The target was the C-terminal domain of a bacterial transcriptional regulatory protein: MNYSVDYQPEPEISINDLIICPCYRSVYLSDQHVSLTTKEFDLLYFLARHPGWALTKEQIYEAVWGEDSFGSCHTVENTIYRLRKKIEKNASSPEFIHTLIGYGYKFVAA

The starting binder was a nanobody, numbered sequentially along its chain: DVQLVESGGGLVQAGGSLRLSCAASGFTFSKYFLYWGRQAPGKGREWVSGISSDGGNTAYASSVKGRFTISRDNAKNTLYLQMNNLKPEDTALYYCVKLTRGYYGPSNSNSEYLYWGQGTQVTVSS

Structure prediction before any mutation:
Amino acid sequence: MNYSVDYQPEPEISINDLIICPCYRSVYLSDQHVSLTTKEFDLLYFLARHPGWALTKEQIYEAVWGEDSFGSCHTVENTIYRLRKKIEKNASSPEFIHTLIGYGYKFVAA
Amino acid sequence: DVQLVESGGGLVQAGGSLRLSCAASGFTFSKYFLYWGRQAPGKGREWVSGISSDGGNTAYASSVKGRFTISRDNAKNTLYLQMNNLKPEDTALYYCVKLTRGYYGPSNSNSEYLYWGQGTQVTVSS
Repeated sequence: MNYSVDYQPEPEISINDLIICPCYRSVYLSDQHVSLTTKEFDLLYFLARHPGWALTKEQIYEAVWGEDSFGSCHTVENTIYRLRKKIEKNASSPEFIHTLIGYGYKFVAA
Repeated sequence: DVQLVESGGGLVQAGGSLRLSCAASGFTFSKYFLYWGRQAPGKGREWVSGISSDGGNTAYASSVKGRFTISRDNAKNTLYLQMNNLKPEDTALYYCVKLTRGYYGPSNSNSEYLYWGQGTQVTVSS
């Protein structure tokens, strides 16, 4: 229930032109601010904190939305779709968020 | 309630090995990513290793890569850290970490938490 966190700074993540600033919940691409919804940011930061990990849609949903929600893998898919449109130069050939067909997604670290 | 209980620490000579365990209860173990952290005397906490909920992904801090192996047994609700070729620099209190859902967002404001075990001491003599 209650929480006692020995507070640690959440790291800023910088990959190529993409900068993710968790303390201000801000994202920049090529020095331009990118406006993300709350869940778009949560999803992006979660993926970027696990670079190279092959994550199923269910794993992503549970980590970002939690167990209480009866949303679906479609929620993850829709959020990835919107996120790619904002941070990928070509959403059909993404630089950062790769689709693993039949499985889920992977965030590329370099 | 969430409980994480570490064990397996002790005094060991440099070059030795230890296997740490973290017994977990109070949550659906197989749904959560888990991590090992450590804290040396007088220092801040350091991330050591992480593992995905199904065990299919692992990661390690550069200081331990190739020497430590994280694993989990979802049937036994237990997280492990096999530590080989131990060095004096590995001396620390080792603890397992569970992230709560929503940790990565503003919806996480005061409703979700990080949980820590009490830790198990590892002391590596030269």

The site was a largely helical face of the target with adjoining loops. The binder's Phe33, in CDR1, lay against target Phe46, His50, Trp53, Leu55 and Gln59, while CDR2 covered Trp53 and CDR3 reached toward Tyr45 and Arg49. Every structure and effect on binding described here came from computation, not experiment. Each design was built on, and compared with, the best so far, called the reference.

The first design changed serine 53 to arginine in CDR2 and glycine 102 to tyrosine in CDR3. The serine hydrogen-bonded to target Gln59, and the glycine grazed target Ala63 and Val64. This binder was predicted to underperform the starting one badly. No reliable pose emerged; either large side chain may have crowded the interface.

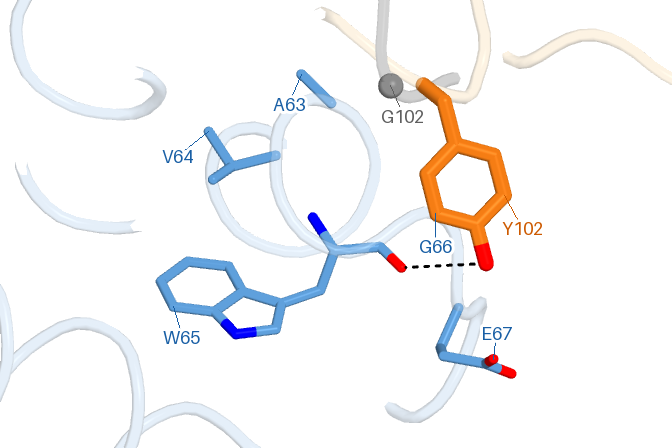
Glycine 102 to tyrosine near target Ala63 and Val64, with the old side chain gray, the new orange and target residues blue. These views use one predicted model apiece and draw its polar contacts as dashes; the discussion ignores those that don't recur across predictions.

Next came three CDR3 edits: leucine 99 to tyrosine, serine 111 to asparagine and leucine 114 to isoleucine. Only Leu114 had touched the target, lightly, at Ser4 and Val5. The modeled complex was stabilized, and this became the reference. The binder shifted, its Tyr99 brushing target Arg49 and its Pro106 meeting target Glu10, while Asn111 found no steady partner. The loop may have seated better, but no single edit could be credited.

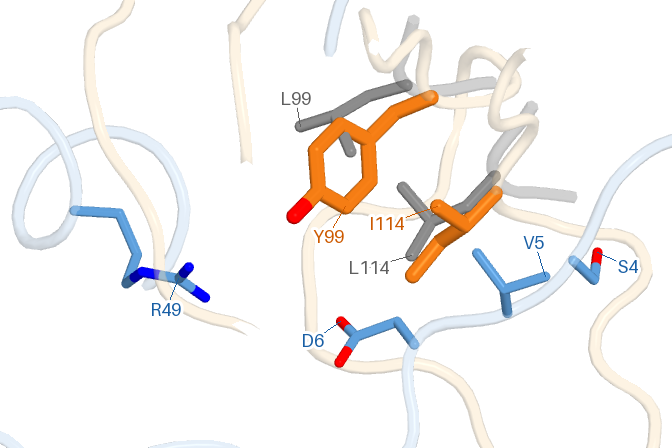
Leucine 99 to tyrosine and leucine 114 to isoleucine, with target Ser4, Val5, Asp6 and Arg49.

The third design changed tyrosine 32 to threonine in CDR1, where the ring now only grazed target Glu67. The predicted interface was more stable, and the edit was kept. Thr32 made no lasting contact, but binder Tyr99 gained a hydrogen bond to target Arg49, so the benefit was probably indirect.

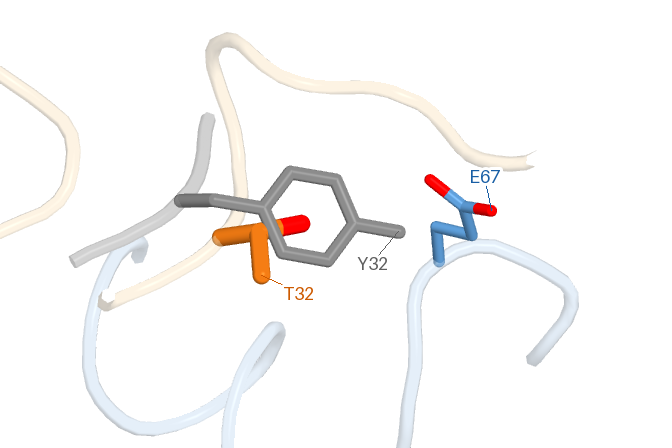
Tyrosine 32 to threonine beside target Glu67.

Threonine 28 to serine in CDR1 was paired with serine 52 to arginine in CDR2. Thr28 hydrogen-bonded to target Glu67, and Ser52 rested on target Trp53. The pair rendered the binder far less potent in the prediction, with no trustworthy pose. A long, charged side chain forced against Trp53 seemed the likelier cause, though it was not tested alone.

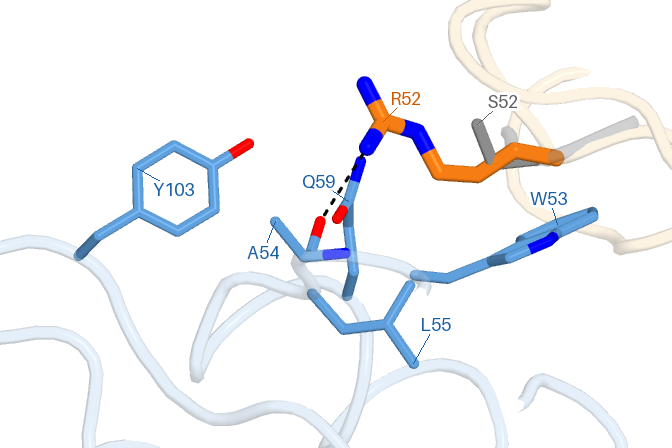
Serine 52 to arginine among target Trp53, Ala54, Leu55 and Gln59.

Glutamate 112 to glycine removed a CDR3 side chain with no steady target contact. This binder was predicted to perform like the reference, which stayed. The glycine touched nothing either, and new contacts with the target's N-terminus in a shifted pose brought no net gain.

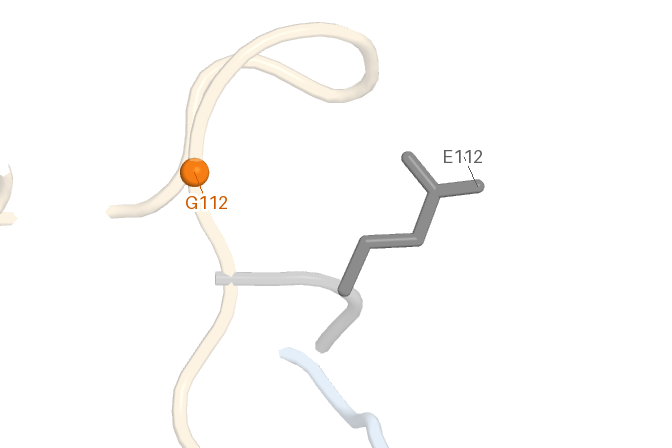
Glutamate 112 to glycine, with the old binder laid onto the new pose.

The sixth design combined tyrosine 35 to valine in CDR1 with glycine 105 to tryptophan in CDR3. Tyr35 hydrogen-bonded to target His50, while Gly105 skimmed target Glu10, Pro22 and Tyr45. When modeled, the complex was strongly destabilized. Val35 lost contact and Trp105 made only glancing ones. As the binder moved, its Phe33 left His50 and its Lys31 lost a salt bridge to target Glu62, suggesting that CDR1 had been unseated.

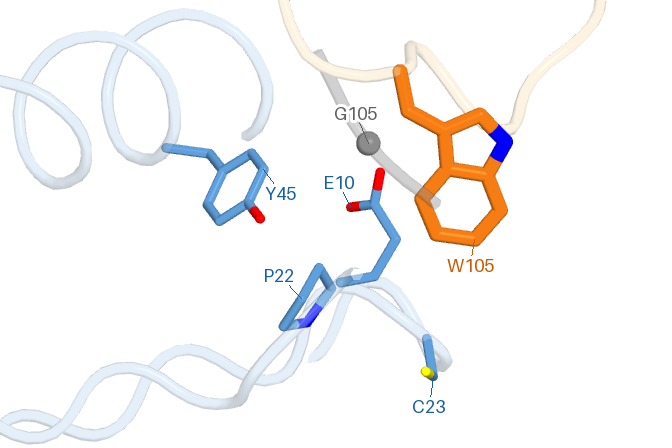
Glycine 105 to tryptophan near target Glu10, Pro22 and Tyr45.

Alanine 59 to leucine in CDR2 came with glycine 102 to leucine. Ala59 sat on target Trp53, and Gly102 by now made backbone hydrogen bonds with target Ala63 and Val64. The computed interface was much less stable. Leu59 still met Trp53, but Leu102 lay against target Asp42 and Phe46, without those bonds. As with tyrosine there, a side chain may have blocked the close approach that glycine allows.

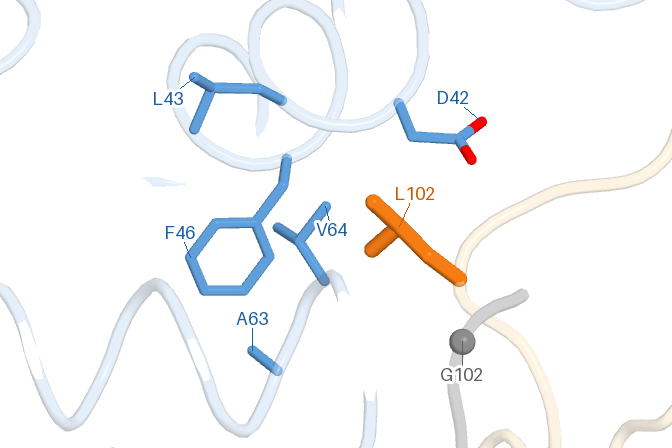
Glycine 102 to leucine near target Asp42, Phe46, Ala63 and Val64, with the old binder laid onto the new pose.

The eighth design changed glycine 50 to arginine in CDR2 and serine 107 to threonine in CDR3. Gly50 lay just within reach of target Trp53; Ser107 had no regular partner. The edits made the binder much less potent by prediction, and it could not be placed with confidence. There was probably no room for arginine beside Trp53.

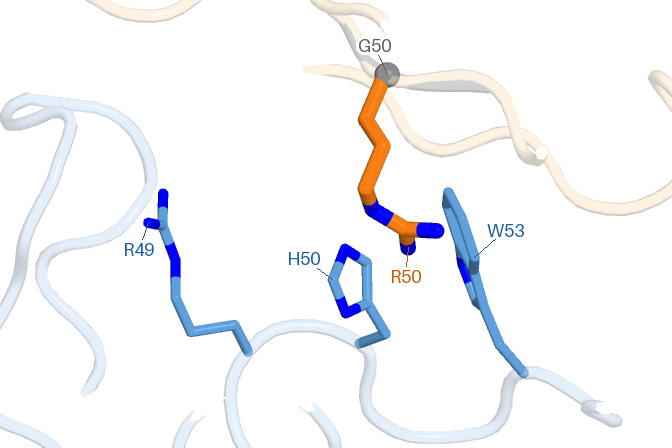
Glycine 50 to arginine near target Arg49, His50 and Trp53, with the variant laid onto the earlier pose.

Glycine 105 to isoleucine revisited the position skimming target Glu10, Pro22 and Tyr45. The binder was expected to match the reference, and the edit was not kept. Ile105 packed against Glu10 and Tyr45, but binder Tyr99 lost its hydrogen bond to target Arg49, perhaps cancelling the gain. Position 105 could evidently accept some bulk.

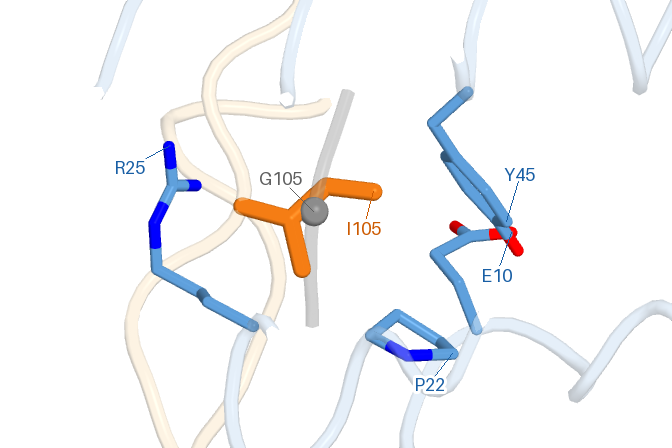
Glycine 105 to isoleucine with target Glu10, Pro22, Arg25 and Tyr45.

The tenth design made three edits: glycine 50 to valine, alanine 59 to asparagine and tyrosine 99 to leucine. The first two residues bordered target Trp53, and Tyr99 lay against and hydrogen-bonded to target Arg49. The modeled complex was greatly destabilized. Val50 pressed on Trp53, Asn59 scarcely reached it, and Leu99 made no steady contact. Both disturbance around Trp53 and the loss of Arg49 could have contributed.

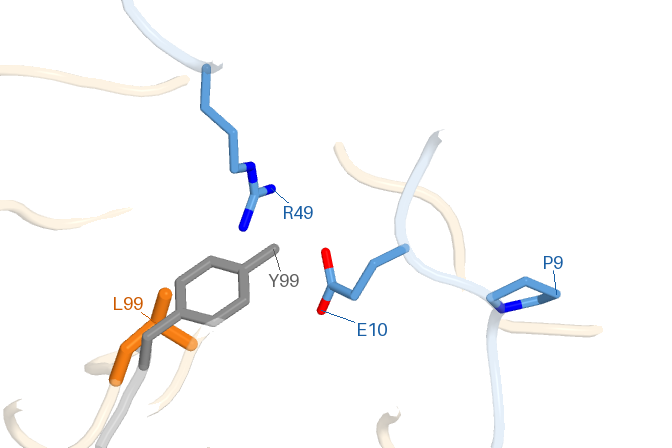
Tyrosine 99 to leucine near target Pro9, Glu10 and Arg49.

Tyrosine 99 to glutamate then replaced the same partner of target Arg49, while isoleucine 114 to leucine restored the original residue at a position grazing target Glu10. The predicted interface was more stable, and this became the reference. Glu99 formed a salt bridge with Arg49 and packed against target Phe46. The pose shifted, bringing binder Tyr113 onto Glu10, while Leu114 touched only lightly. The charge pairing was the most plausible reason, though the edits were not separated.

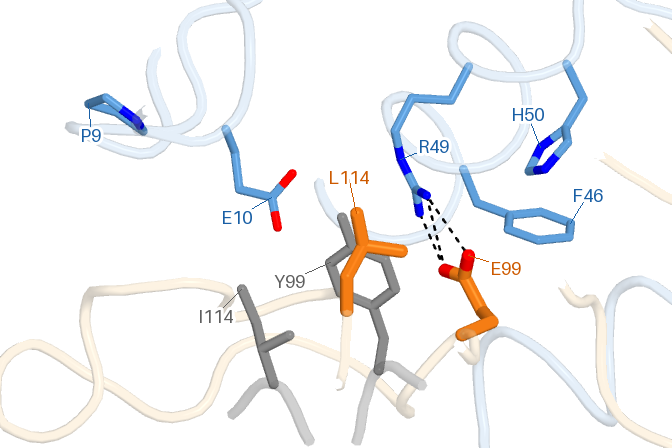
Tyrosine 99 to glutamate and isoleucine 114 to leucine, with target Glu10, Phe46 and Arg49.

The twelfth design changed isoleucine 51 to leucine in CDR2 and tyrosine 113 to serine in CDR3. Ile51 hardly touched target Trp53, whereas Tyr113 lay on target Glu10 and Tyr45 and hydrogen-bonded to target Arg25 and Asp42. This binder was predicted to underperform the reference. Leu51 changed little, and Ser113 bonded only to Glu10, presumably being too short to replace the ring and its distant hydroxyl.

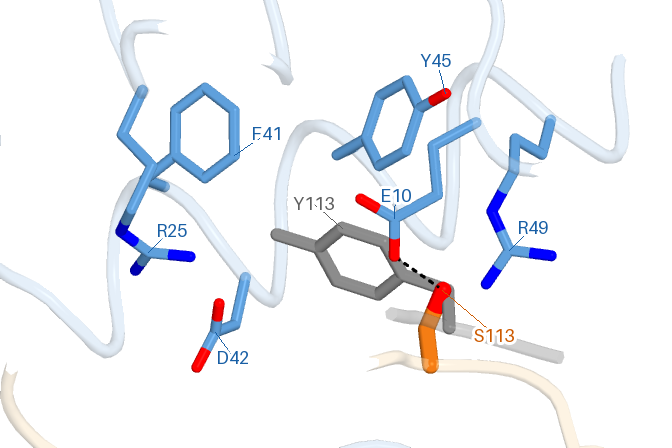
Tyrosine 113 to serine among target Glu10, Arg25, Asp42 and Tyr45.

Lysine 31 to arginine in CDR1 accompanied glutamate 112 to leucine. Lys31 leaned on target Glu62, and Glu112 now brushed target Glu10. The modeled complex was about as stable as before, so the reference stood. Arg31 made a salt bridge to Glu62 and a hydrogen bond to the backbone of target Glu67, and the Leu112 backbone bonded to Glu10. Binder Thr28 lost its bond to Glu67, possibly offsetting these gains.

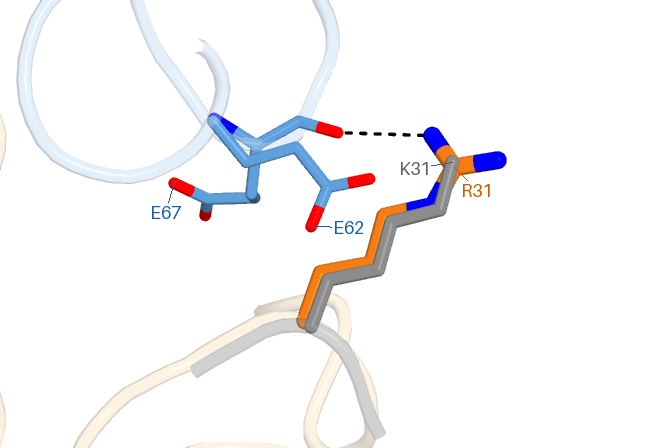
Lysine 31 to arginine beside target Glu62 and Glu67.

Tyrosine 103 to isoleucine altered a CDR3 residue with no persistent target contact. The computed interface was as stable as before, and the edit was set aside. The isoleucine also stayed clear of the target, which probably explained the indifference.

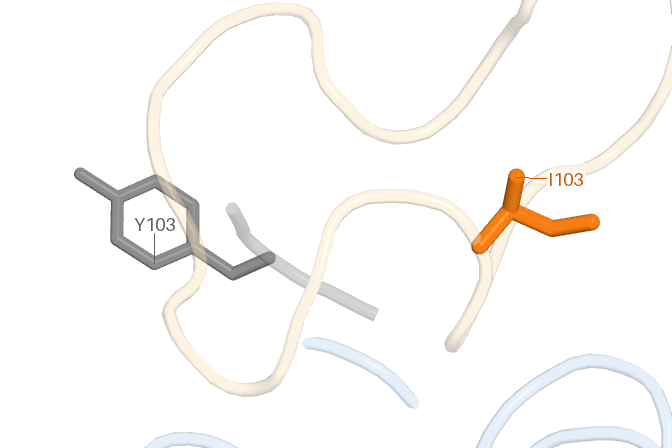
Tyrosine 103 to isoleucine, with the old binder laid onto the new pose.

Glutamate 112 to asparagine removed the charge grazing target Glu10. It left the binder neither more nor less potent in the prediction and was not kept. Asn112 brushed target Gln8 and Glu10, and the binder's framework Arg45 gained a hydrogen bond to Gln8. Like glycine and leucine before it, asparagine suggested a permissive position.

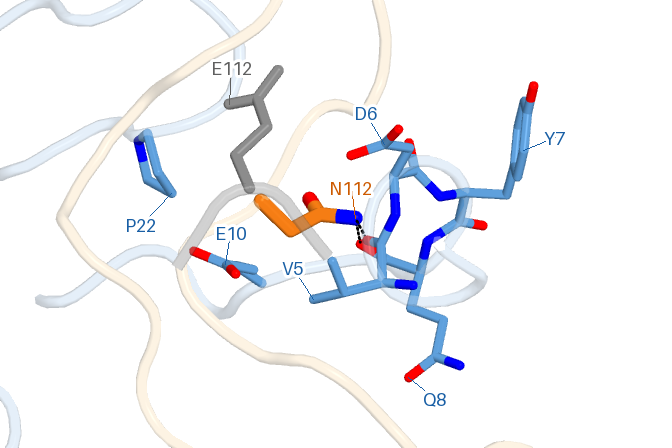
Glutamate 112 to asparagine near target Gln8 and Glu10.

The sixteenth design changed glutamate 99 to phenylalanine, asparagine 111 to aspartate and leucine 114 to aspartate. Glu99 held the salt bridge with target Arg49, while the other two lightly touched target Glu10. This binder was predicted to fall far short of the reference. Phe99 packed on Arg49 but could not pair with its charge, Asp111 lost contact, and Asp114 sat near the like-charged Glu10. Binder Tyr113 also lost its hold on Glu10 and target Arg25. The missing salt bridge and the repulsion probably both mattered.

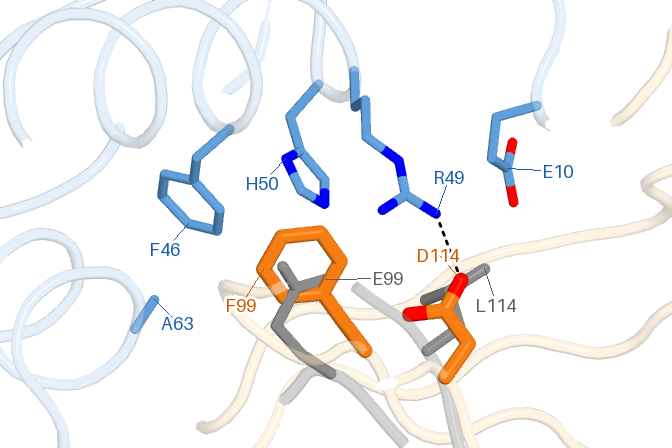
Glutamate 99 to phenylalanine and leucine 114 to aspartate, with target Glu10, Phe46 and Arg49.

Phenylalanine 33 to glycine removed the ring lying against target Phe46, His50, Trp53, Leu55 and Gln59. When it was modeled, the complex was severely destabilized. No dependable pose remained, and since this edit came alone, it pointed to the ring as a hydrophobic anchor.

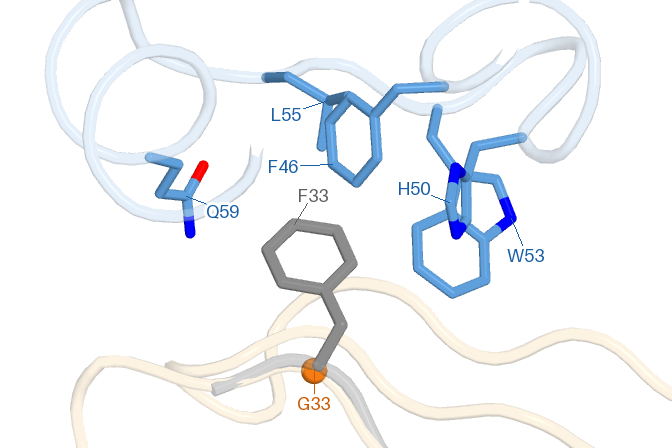
Phenylalanine 33 to glycine with target Phe46, His50, Trp53, Leu55 and Gln59, the variant laid onto the earlier pose.

The best overall was the eleventh design, which carried tyrosine 32 to threonine, leucine 99 to glutamate and serine 111 to asparagine. It had a confidently modeled interface and was predicted to bind far better than the start: DVQLVESGGGLVQAGGSLRLSCAASGFTFSKTFLYWGRQAPGKGREWVSGISSDGGNTAYASSVKGRFTISRDNAKNTLYLQMNNLKPEDTALYYCVKETRGYYGPSNSNNEYLYWGQGTQVTVSS

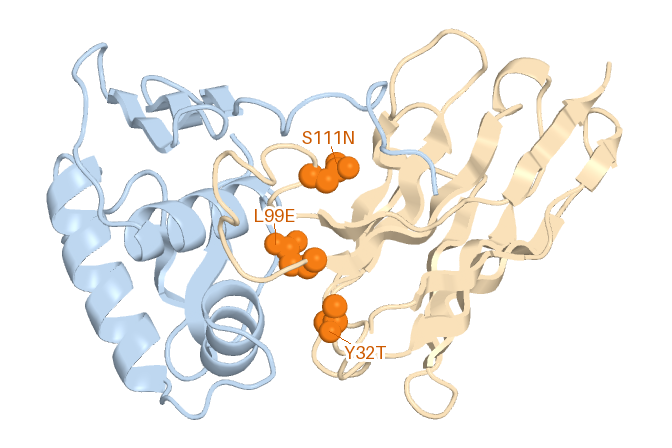
The final complex, with the target pale blue, the binder pale orange and side chains differing from the start as orange spheres.

The predictions favored a binder with Phe33 filling the patch around target Phe46, His50 and Trp53, and Tyr35 bonded to His50. They favored a polar partner for target Arg49 at binder position 99, glutamate in the best design, and a tyrosine at 113 reaching target Glu10, Arg25, Asp42 and Tyr45. At binder position 32, threonine was preferred to tyrosine, while 103 and 112 were tolerant and 105 accepted isoleucine. On the weaker evidence of combined edits, the predictions favored small binder residues at 50, 52 and 59 against target Trp53, serine at 53 and glycine at 102. Bulk at those positions was best avoided, as was an acid at 114 beside target Glu10.